User: I have a nanobody designed against peptidyl-tRNA hydrolase from Sulfolobus acidocaldarius.

Target: MKMAVLVRTDLDMGKGKIAAQVAHAAVSLVLEIVQKRSKAEWKEWLEMWINQGQPKIVLKVKNLDELLEKYNKALQSGLPATIIQDAGKTQIEPGTITCAGIGPGPEEMIDNITGDLKLL

Starting nanobody: DVQLVESGGGLVQAGGSLRLSCAASGFTYSDYYMYWGRQAPGKGREWVSGIDVGGGEKAYASSVKGRFTISRDNAKNTLYLQMNNLKPEDTALYYCAKIERYYFGPEFYWGQGTQVTVSS

How does it sit on the target?

Advisor: The predictions cannot place it with confidence, so it has no dependable contacts to describe. Every structure here, and every gain, loss or unchanged result, is a computational estimate rather than a measurement. Residues are numbered sequentially along each chain, not by an antibody scheme. Each variant is compared with the working design, the best so far, which is initially your starting nanobody.

User: I need a binder at least as good as the working design. Does Phe108→Met clear that bar?

Advisor: Yes, it is predicted to roughly match it. A flexible thioether replaces an aromatic ring in CDR3, but neither version settles into a reliable pose. Phe108 stays.

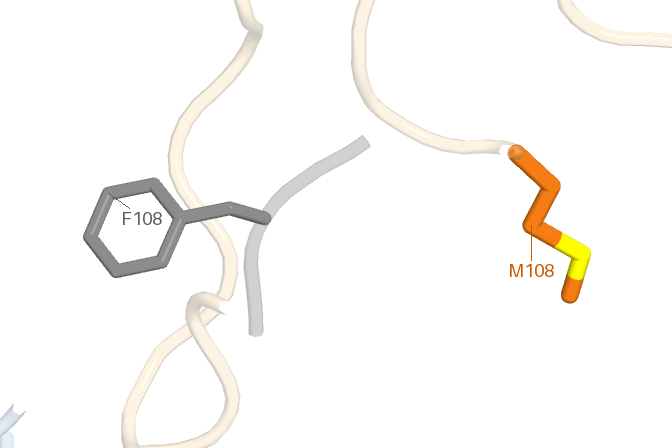
Phe108→Met, with the old binder overlaid on the new pose, the old side chain gray and the new one orange; target residues, blue in other close-ups, are too distant to appear. The close-ups each come from a single predicted structure, whose polar contacts are dashed; the text goes by what most predictions agree on, which may be fewer bonds.

User: What does Glu107→Ser do to affinity?

Advisor: It lowers predicted affinity. CDR3 loses a negative charge, but with both poses uncertain, contacts cannot explain the drop. Glu107 stays.

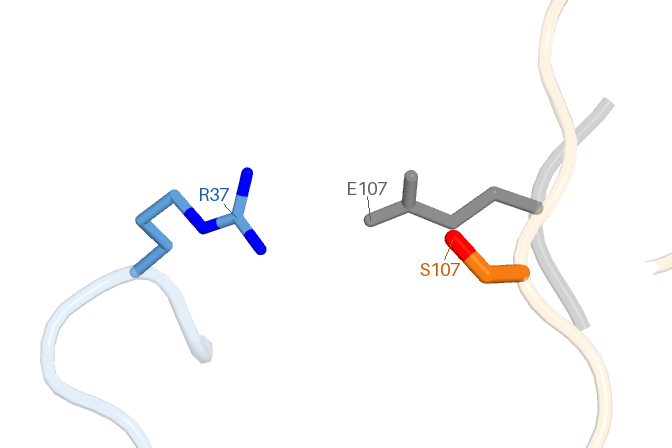
Glu107→Ser, with target Arg37.

User: Is Phe104→Tyr harmful or helpful?

Advisor: Helpful, by prediction. The nanobody now has a credible pose, with Tyr104 in CDR3 grazing Glu32 and Gln35 on a target helix. The added hydroxyl may suit these polar neighbours, though such light contact is a thin explanation. Tyr104 joins the working design.

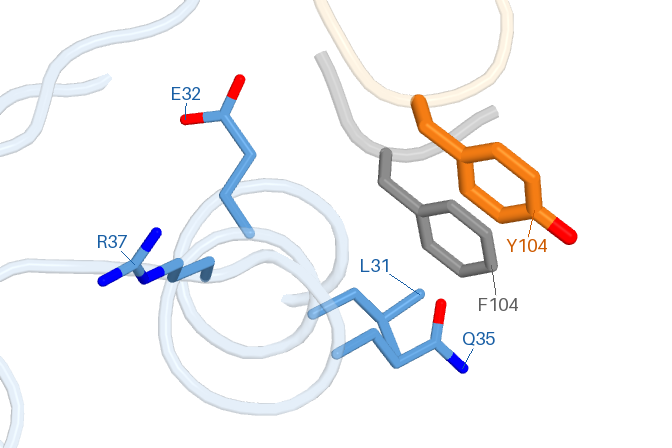
Phe104→Tyr, with target Leu31, Glu32, Gln35 and Arg37.

User: Does Asp31→Ile with Phe108→Thr at least match that design?

Advisor: No, it is predicted to fall far short, and the pose becomes uncertain. In the working design, Asp31 in CDR1 has no lasting target contact, while Phe108 rests against target Tyr71. The pair trades a charge for a hydrophobic group and a broad ring for a small polar one. Either could be responsible, and neither is kept.

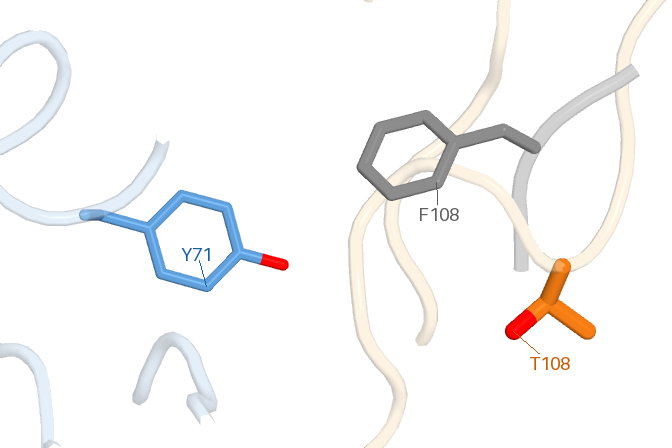
Phe108→Thr, with target Tyr71.

User: How does Tyr102→Asn affect affinity?

Advisor: Predicted affinity falls. Tyr102 in CDR3 has no consistent partner on the target, yet with asparagine the nanobody cannot be placed reliably. The contacts do not say why, and tyrosine stays.

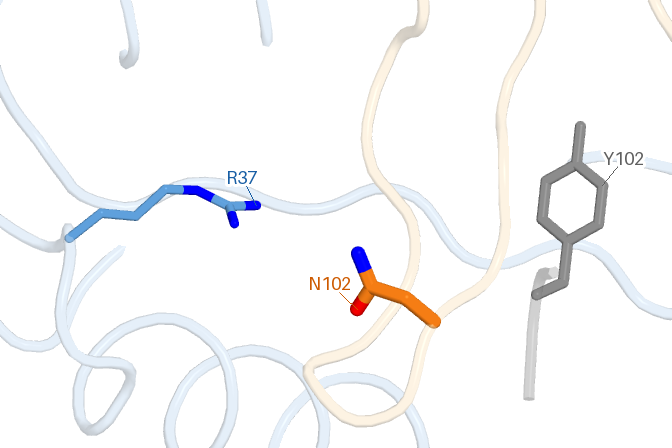
Tyr102→Asn, with the old binder overlaid on the new pose and target Arg37 shown.

User: Is Glu57→His with Gly105→His harmful or helpful?

Advisor: Very harmful, the predictions suggest, and no dependable pose remains. Glu57 in CDR2 ordinarily forms a salt bridge with target Arg8 and lies against Leu64, despite the like charge of target Asp10 nearby. Histidine, mostly neutral, would probably lose that bridge. Gly105 in CDR3 skims target Glu32 and Thr82, where a ring might not fit. The two effects cannot be separated, and both replacements are dropped.

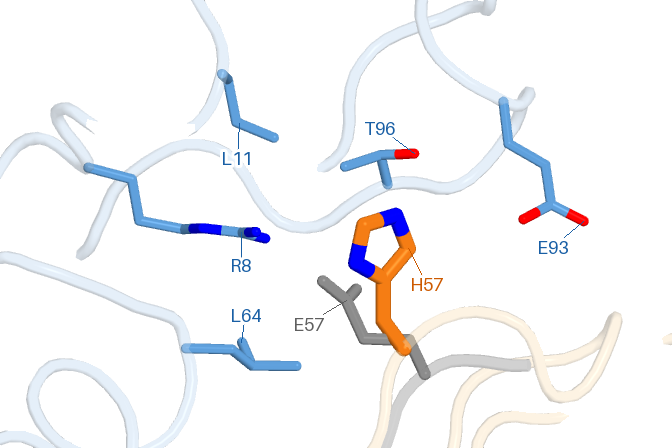
Glu57→His, with target Arg8, Leu11, Leu64, Glu93 and Thr96.

User: Does Ala59→Tyr clear the bar?

Advisor: No, it misses by a wide predicted margin. The methyl group of Ala59 in CDR2 nestles against Leu64 and Asp65 on a target helix. With tyrosine the pose is unresolved, plausibly because a large ring cannot fit where the two surfaces come so close. Ala59 stays.

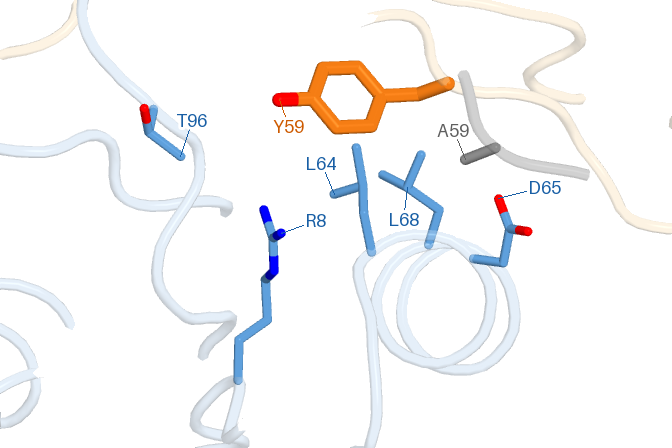
Ala59→Tyr, with target Arg8, Leu64, Asp65, Leu68 and Thr96.

User: What do Tyr35→Thr and Val53→Gln together do to affinity?

Advisor: Nothing meaningful; modelled affinity holds steady. In CDR1, Tyr35 packs against target Leu68, whereas the shorter Thr35 has no stable contact. In CDR2, Gln53 just reaches target Gln85 and Gly95, where valine has no regular partner.

Elsewhere, binder Tyr33 and Phe108 lose their packing with target Leu68 and Tyr71, respectively. Binder Ile99 gains packing with target Ile83, and Tyr104 gains packing and a backbone hydrogen bond with target Lys36. These shifts may cancel out, and the working design is unchanged.

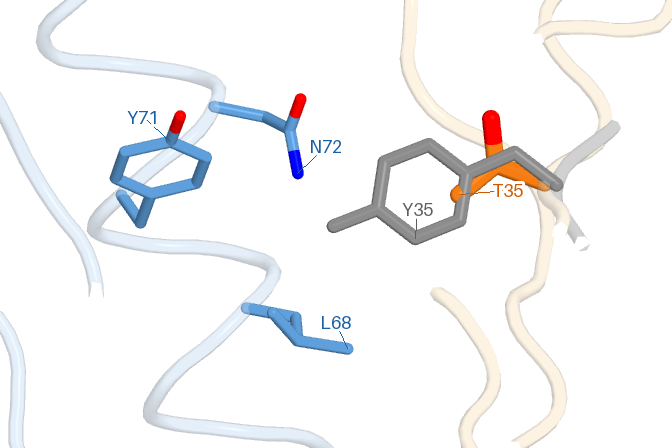
Tyr35→Thr, with target Leu68, Tyr71 and Asn72.

User: Does Asp31→Leu with Tyr102→Glu help or harm?

Advisor: It is predicted to do considerable harm, leaving no trustworthy pose. Neither original residue touches the target consistently, so no lost direct contact accounts for this. Neither replacement is kept.

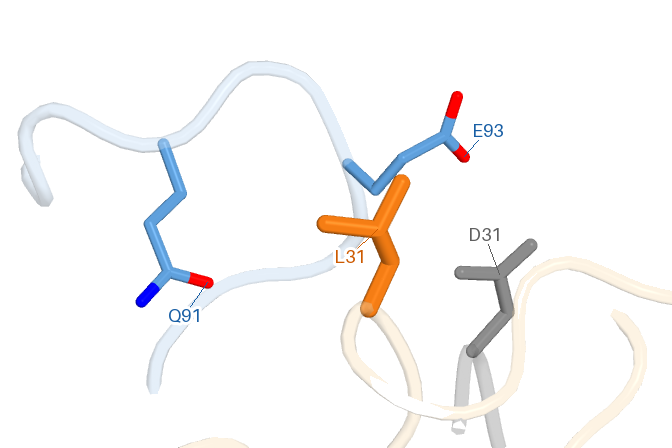
Asp31→Leu, with target Gln91 and Glu93.

User: Is Tyr102→Glu alone at least as good as the working design?

Advisor: Yes, the two are predicted to be about level. Neither side chain engages the target steadily, and binder Phe108 loses its packing with target Tyr71 at no evident cost. This points to Leu31, alone or in combination with Glu102, as the trouble in the previous pair. With no gain here, Tyr102 stays.

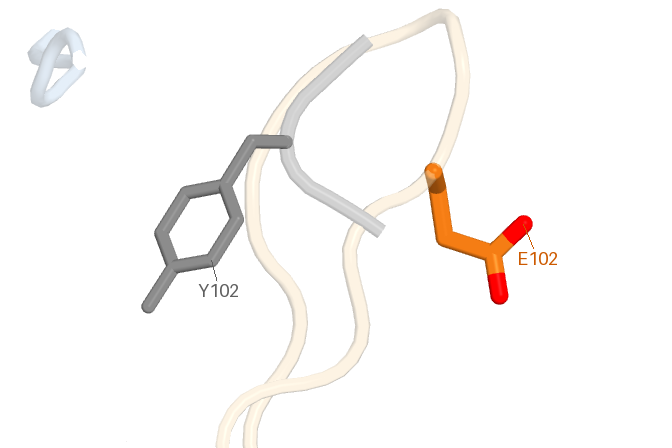
Tyr102→Glu, with the old binder overlaid on the new pose and no target residue near enough to draw.

User: What does Glu107→Ser do to affinity now that Tyr104 is present?

Advisor: It lowers computed affinity again. Glu107 has no persistent contact in this design, while serine brushes target Lys36. Binder Ile99 gains packing with target Ile83, Arg101 hydrogen-bonds to the backbone of target Asp86, and Tyr103 makes a backbone hydrogen bond to target Ser28. Binder Tyr33 loses its packing with target Leu68. These shifts do not readily explain the decline, and added contacts need not mean a better design. Glu107 stays.

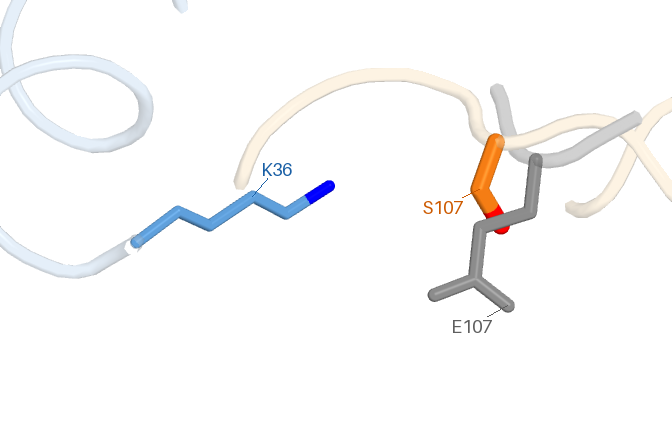
Glu107→Ser, with target Lys36.

User: Is Tyr33→Phe with Arg101→Phe harmful or helpful?

Advisor: Very helpful, according to the predictions. In CDR1, Tyr33 lies against target Leu68 and Ile97, while Phe33 lies against Leu64 and Ile97. In CDR3, Arg101 has no steady partner, but Phe101 covers target Ile83, Gln85 and Ile97. Both rings thus meet at Ile97, on a largely hydrophobic patch that plausibly suits them better than a hydroxyl or a charge.

Binder Tyr103 and Tyr104 also gain packing with target Gln35 and Lys36, respectively, and Glu107 forms a salt bridge with that lysine. Neither replacement can take sole credit, and both join Tyr104 in the working design.

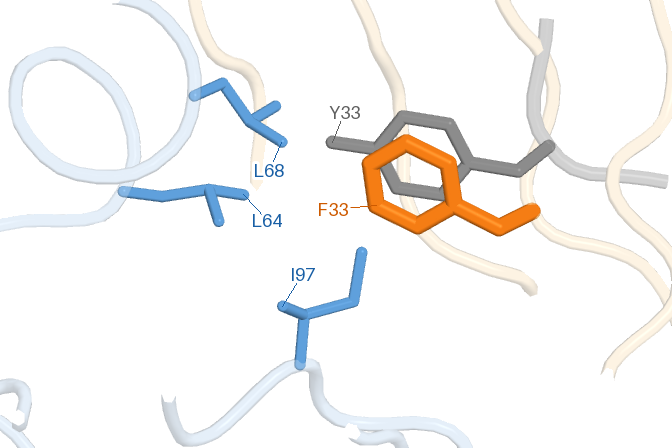
Tyr33→Phe, with target Leu64, Leu68 and Ile97.

User: Does Phe108→Lys meet that new bar?

Advisor: No, it is predicted to fall short. Ring packing against target Tyr71 gives way to a hydrogen bond with the same residue. Binder Tyr35 gains packing with target Leu68, while Tyr103 loses it with target Gln35. Earlier variants shed the Tyr71 packing without penalty, so the cost may instead come from the added charge or the shift at Tyr103. Phe108 stays.

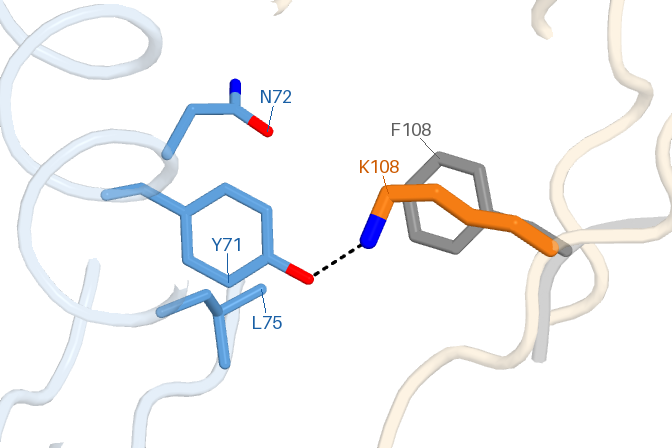
Phe108→Lys, with target Tyr71, Asn72 and Leu75.

User: What happens to affinity with Phe33→Tyr and Tyr35→Glu?

Advisor: It is expected to drop. Tyr33 keeps the packing with target Ile97 but loses Leu64. Tyr35 hydrogen-bonds to target Asn72 in the working design, whereas Glu35 hardly reaches it. At target Lys36, binder Pro106 gains a backbone hydrogen bond, and Glu107 trades its salt bridge for simple packing. Poorer hydrophobic cover and altered polar contacts could both contribute. Neither replacement is kept.

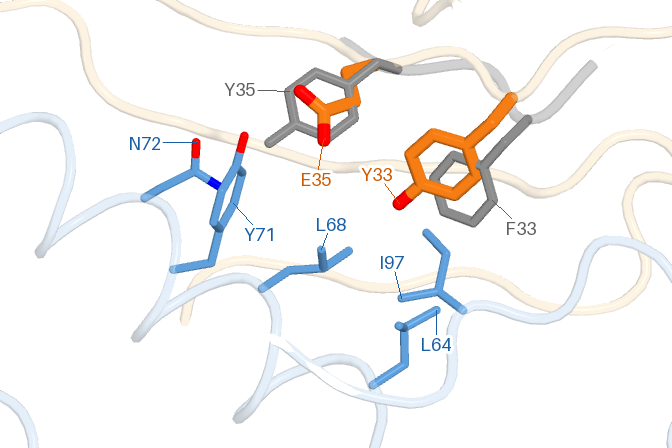
Phe33→Tyr and Tyr35→Glu, with target Leu64, Leu68, Tyr71, Asn72 and Ile97.

User: Is Phe33→Tyr with Glu57→Asp harmful or helpful?

Advisor: Harmful, going by the prediction. Tyr33 still meets target Leu64 and Ile97. The shorter Asp57 retains the salt bridge to target Arg8 and the Leu64 packing, and no longer lies close to target Asp10, so local contacts do not explain the loss.

Farther away, binder Asp31 and Val53 gain packing with target Pro94, but Arg45 loses its backbone hydrogen bond to target Gln76, and Tyr103 loses its hydrogen bond and packing with target Gln35. The nanobody may sit a little differently. Phe33 and Glu57 stay.

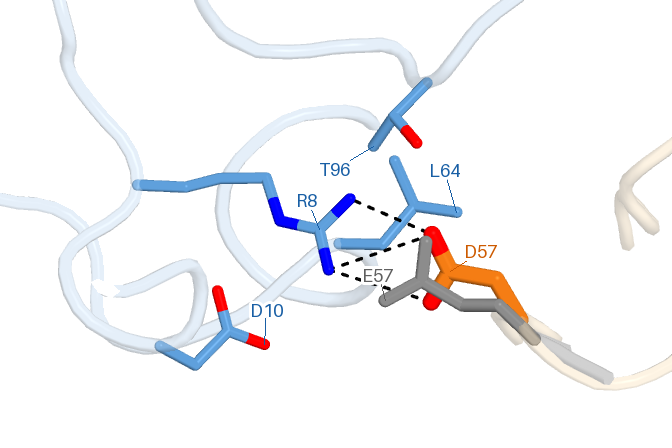
Glu57→Asp, with target Arg8, Asp10, Leu64 and Thr96.

User: Does Val53→Pro at least equal the working design?

Advisor: Yes, and it is predicted to surpass it slightly. A glancing contact with target Pro94 becomes an equally light one with Gly95 in the same loop. Proline may help by restricting the CDR2 backbone, but the contacts reveal little. Pro53 is carried forward.

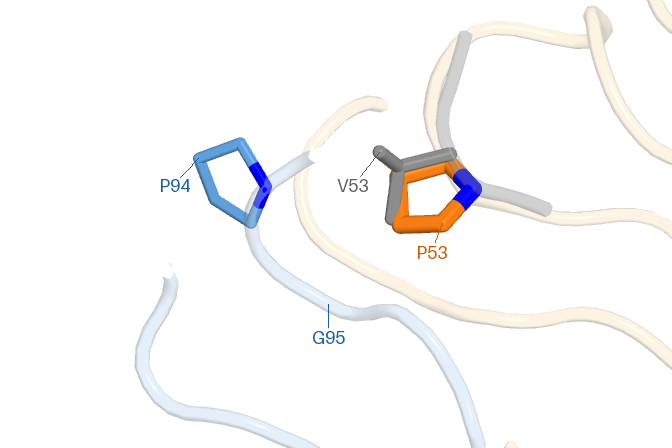
Val53→Pro, with target Pro94 and Gly95.

User: Which design ranks best overall?

Advisor: The one carrying Tyr33→Phe, Val53→Pro, Arg101→Phe and Phe104→Tyr. It is predicted to be far better than the start, with a confidently modelled interface.

Its sequence is: DVQLVESGGGLVQAGGSLRLSCAASGFTYSDYFMYWGRQAPGKGREWVSGIDPGGGEKAYASSVKGRFTISRDNAKNTLYLQMNNLKPEDTALYYCAKIEFYYYGPEFYWGQGTQVTVSS

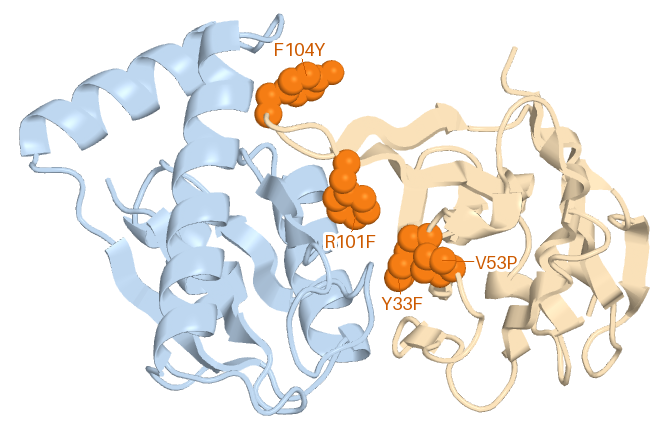
The whole final complex, with the target pale blue, the binder pale orange and the side chains that differ from the start as orange spheres.

User: What does this target want from a binder?

Advisor: The predictions favor nonpolar rings around target Ile97, with binder Phe33 also covering Leu64 and Leu68, and Phe101 covering Ile83 and Gln85. The evidence supports them as a pair. They also favor tyrosine over phenylalanine at binder position 104, against target Leu31 and Lys36. The rest of that CDR3 surface pairs binder Tyr103 with target Leu31 and Gln35, the Gly105 backbone with Ser28, Pro106 with Thr82 and Ile83, acidic Glu107 with Lys36, and hydrophobic Phe108 with Tyr71.

In CDR2, the favored arrangement has an acid at 57 facing target Arg8, a small side chain at 59 and, marginally, proline at 53. Binder Tyr35 hydrogen-bonds to target Asn72, and the framework engages the same helix. There, binder Trp47 lies across target Leu68, Glu69 and Asn72, and Lys65 forms a salt bridge with target Asp65. Binder Arg45, Tyr60 and Ser62 make backbone hydrogen bonds to target Gln76, Asp65 and Glu69, respectively.

On the binder, the predictions argue against a bulky ring at 59, asparagine at 102, serine at 107 and lysine at 108. Hydrophobic replacements for Asp31, histidines at 57 and 105, and a return to Tyr33 alongside Glu35 or Asp57 also look unfavorable, though that evidence comes only from paired replacements.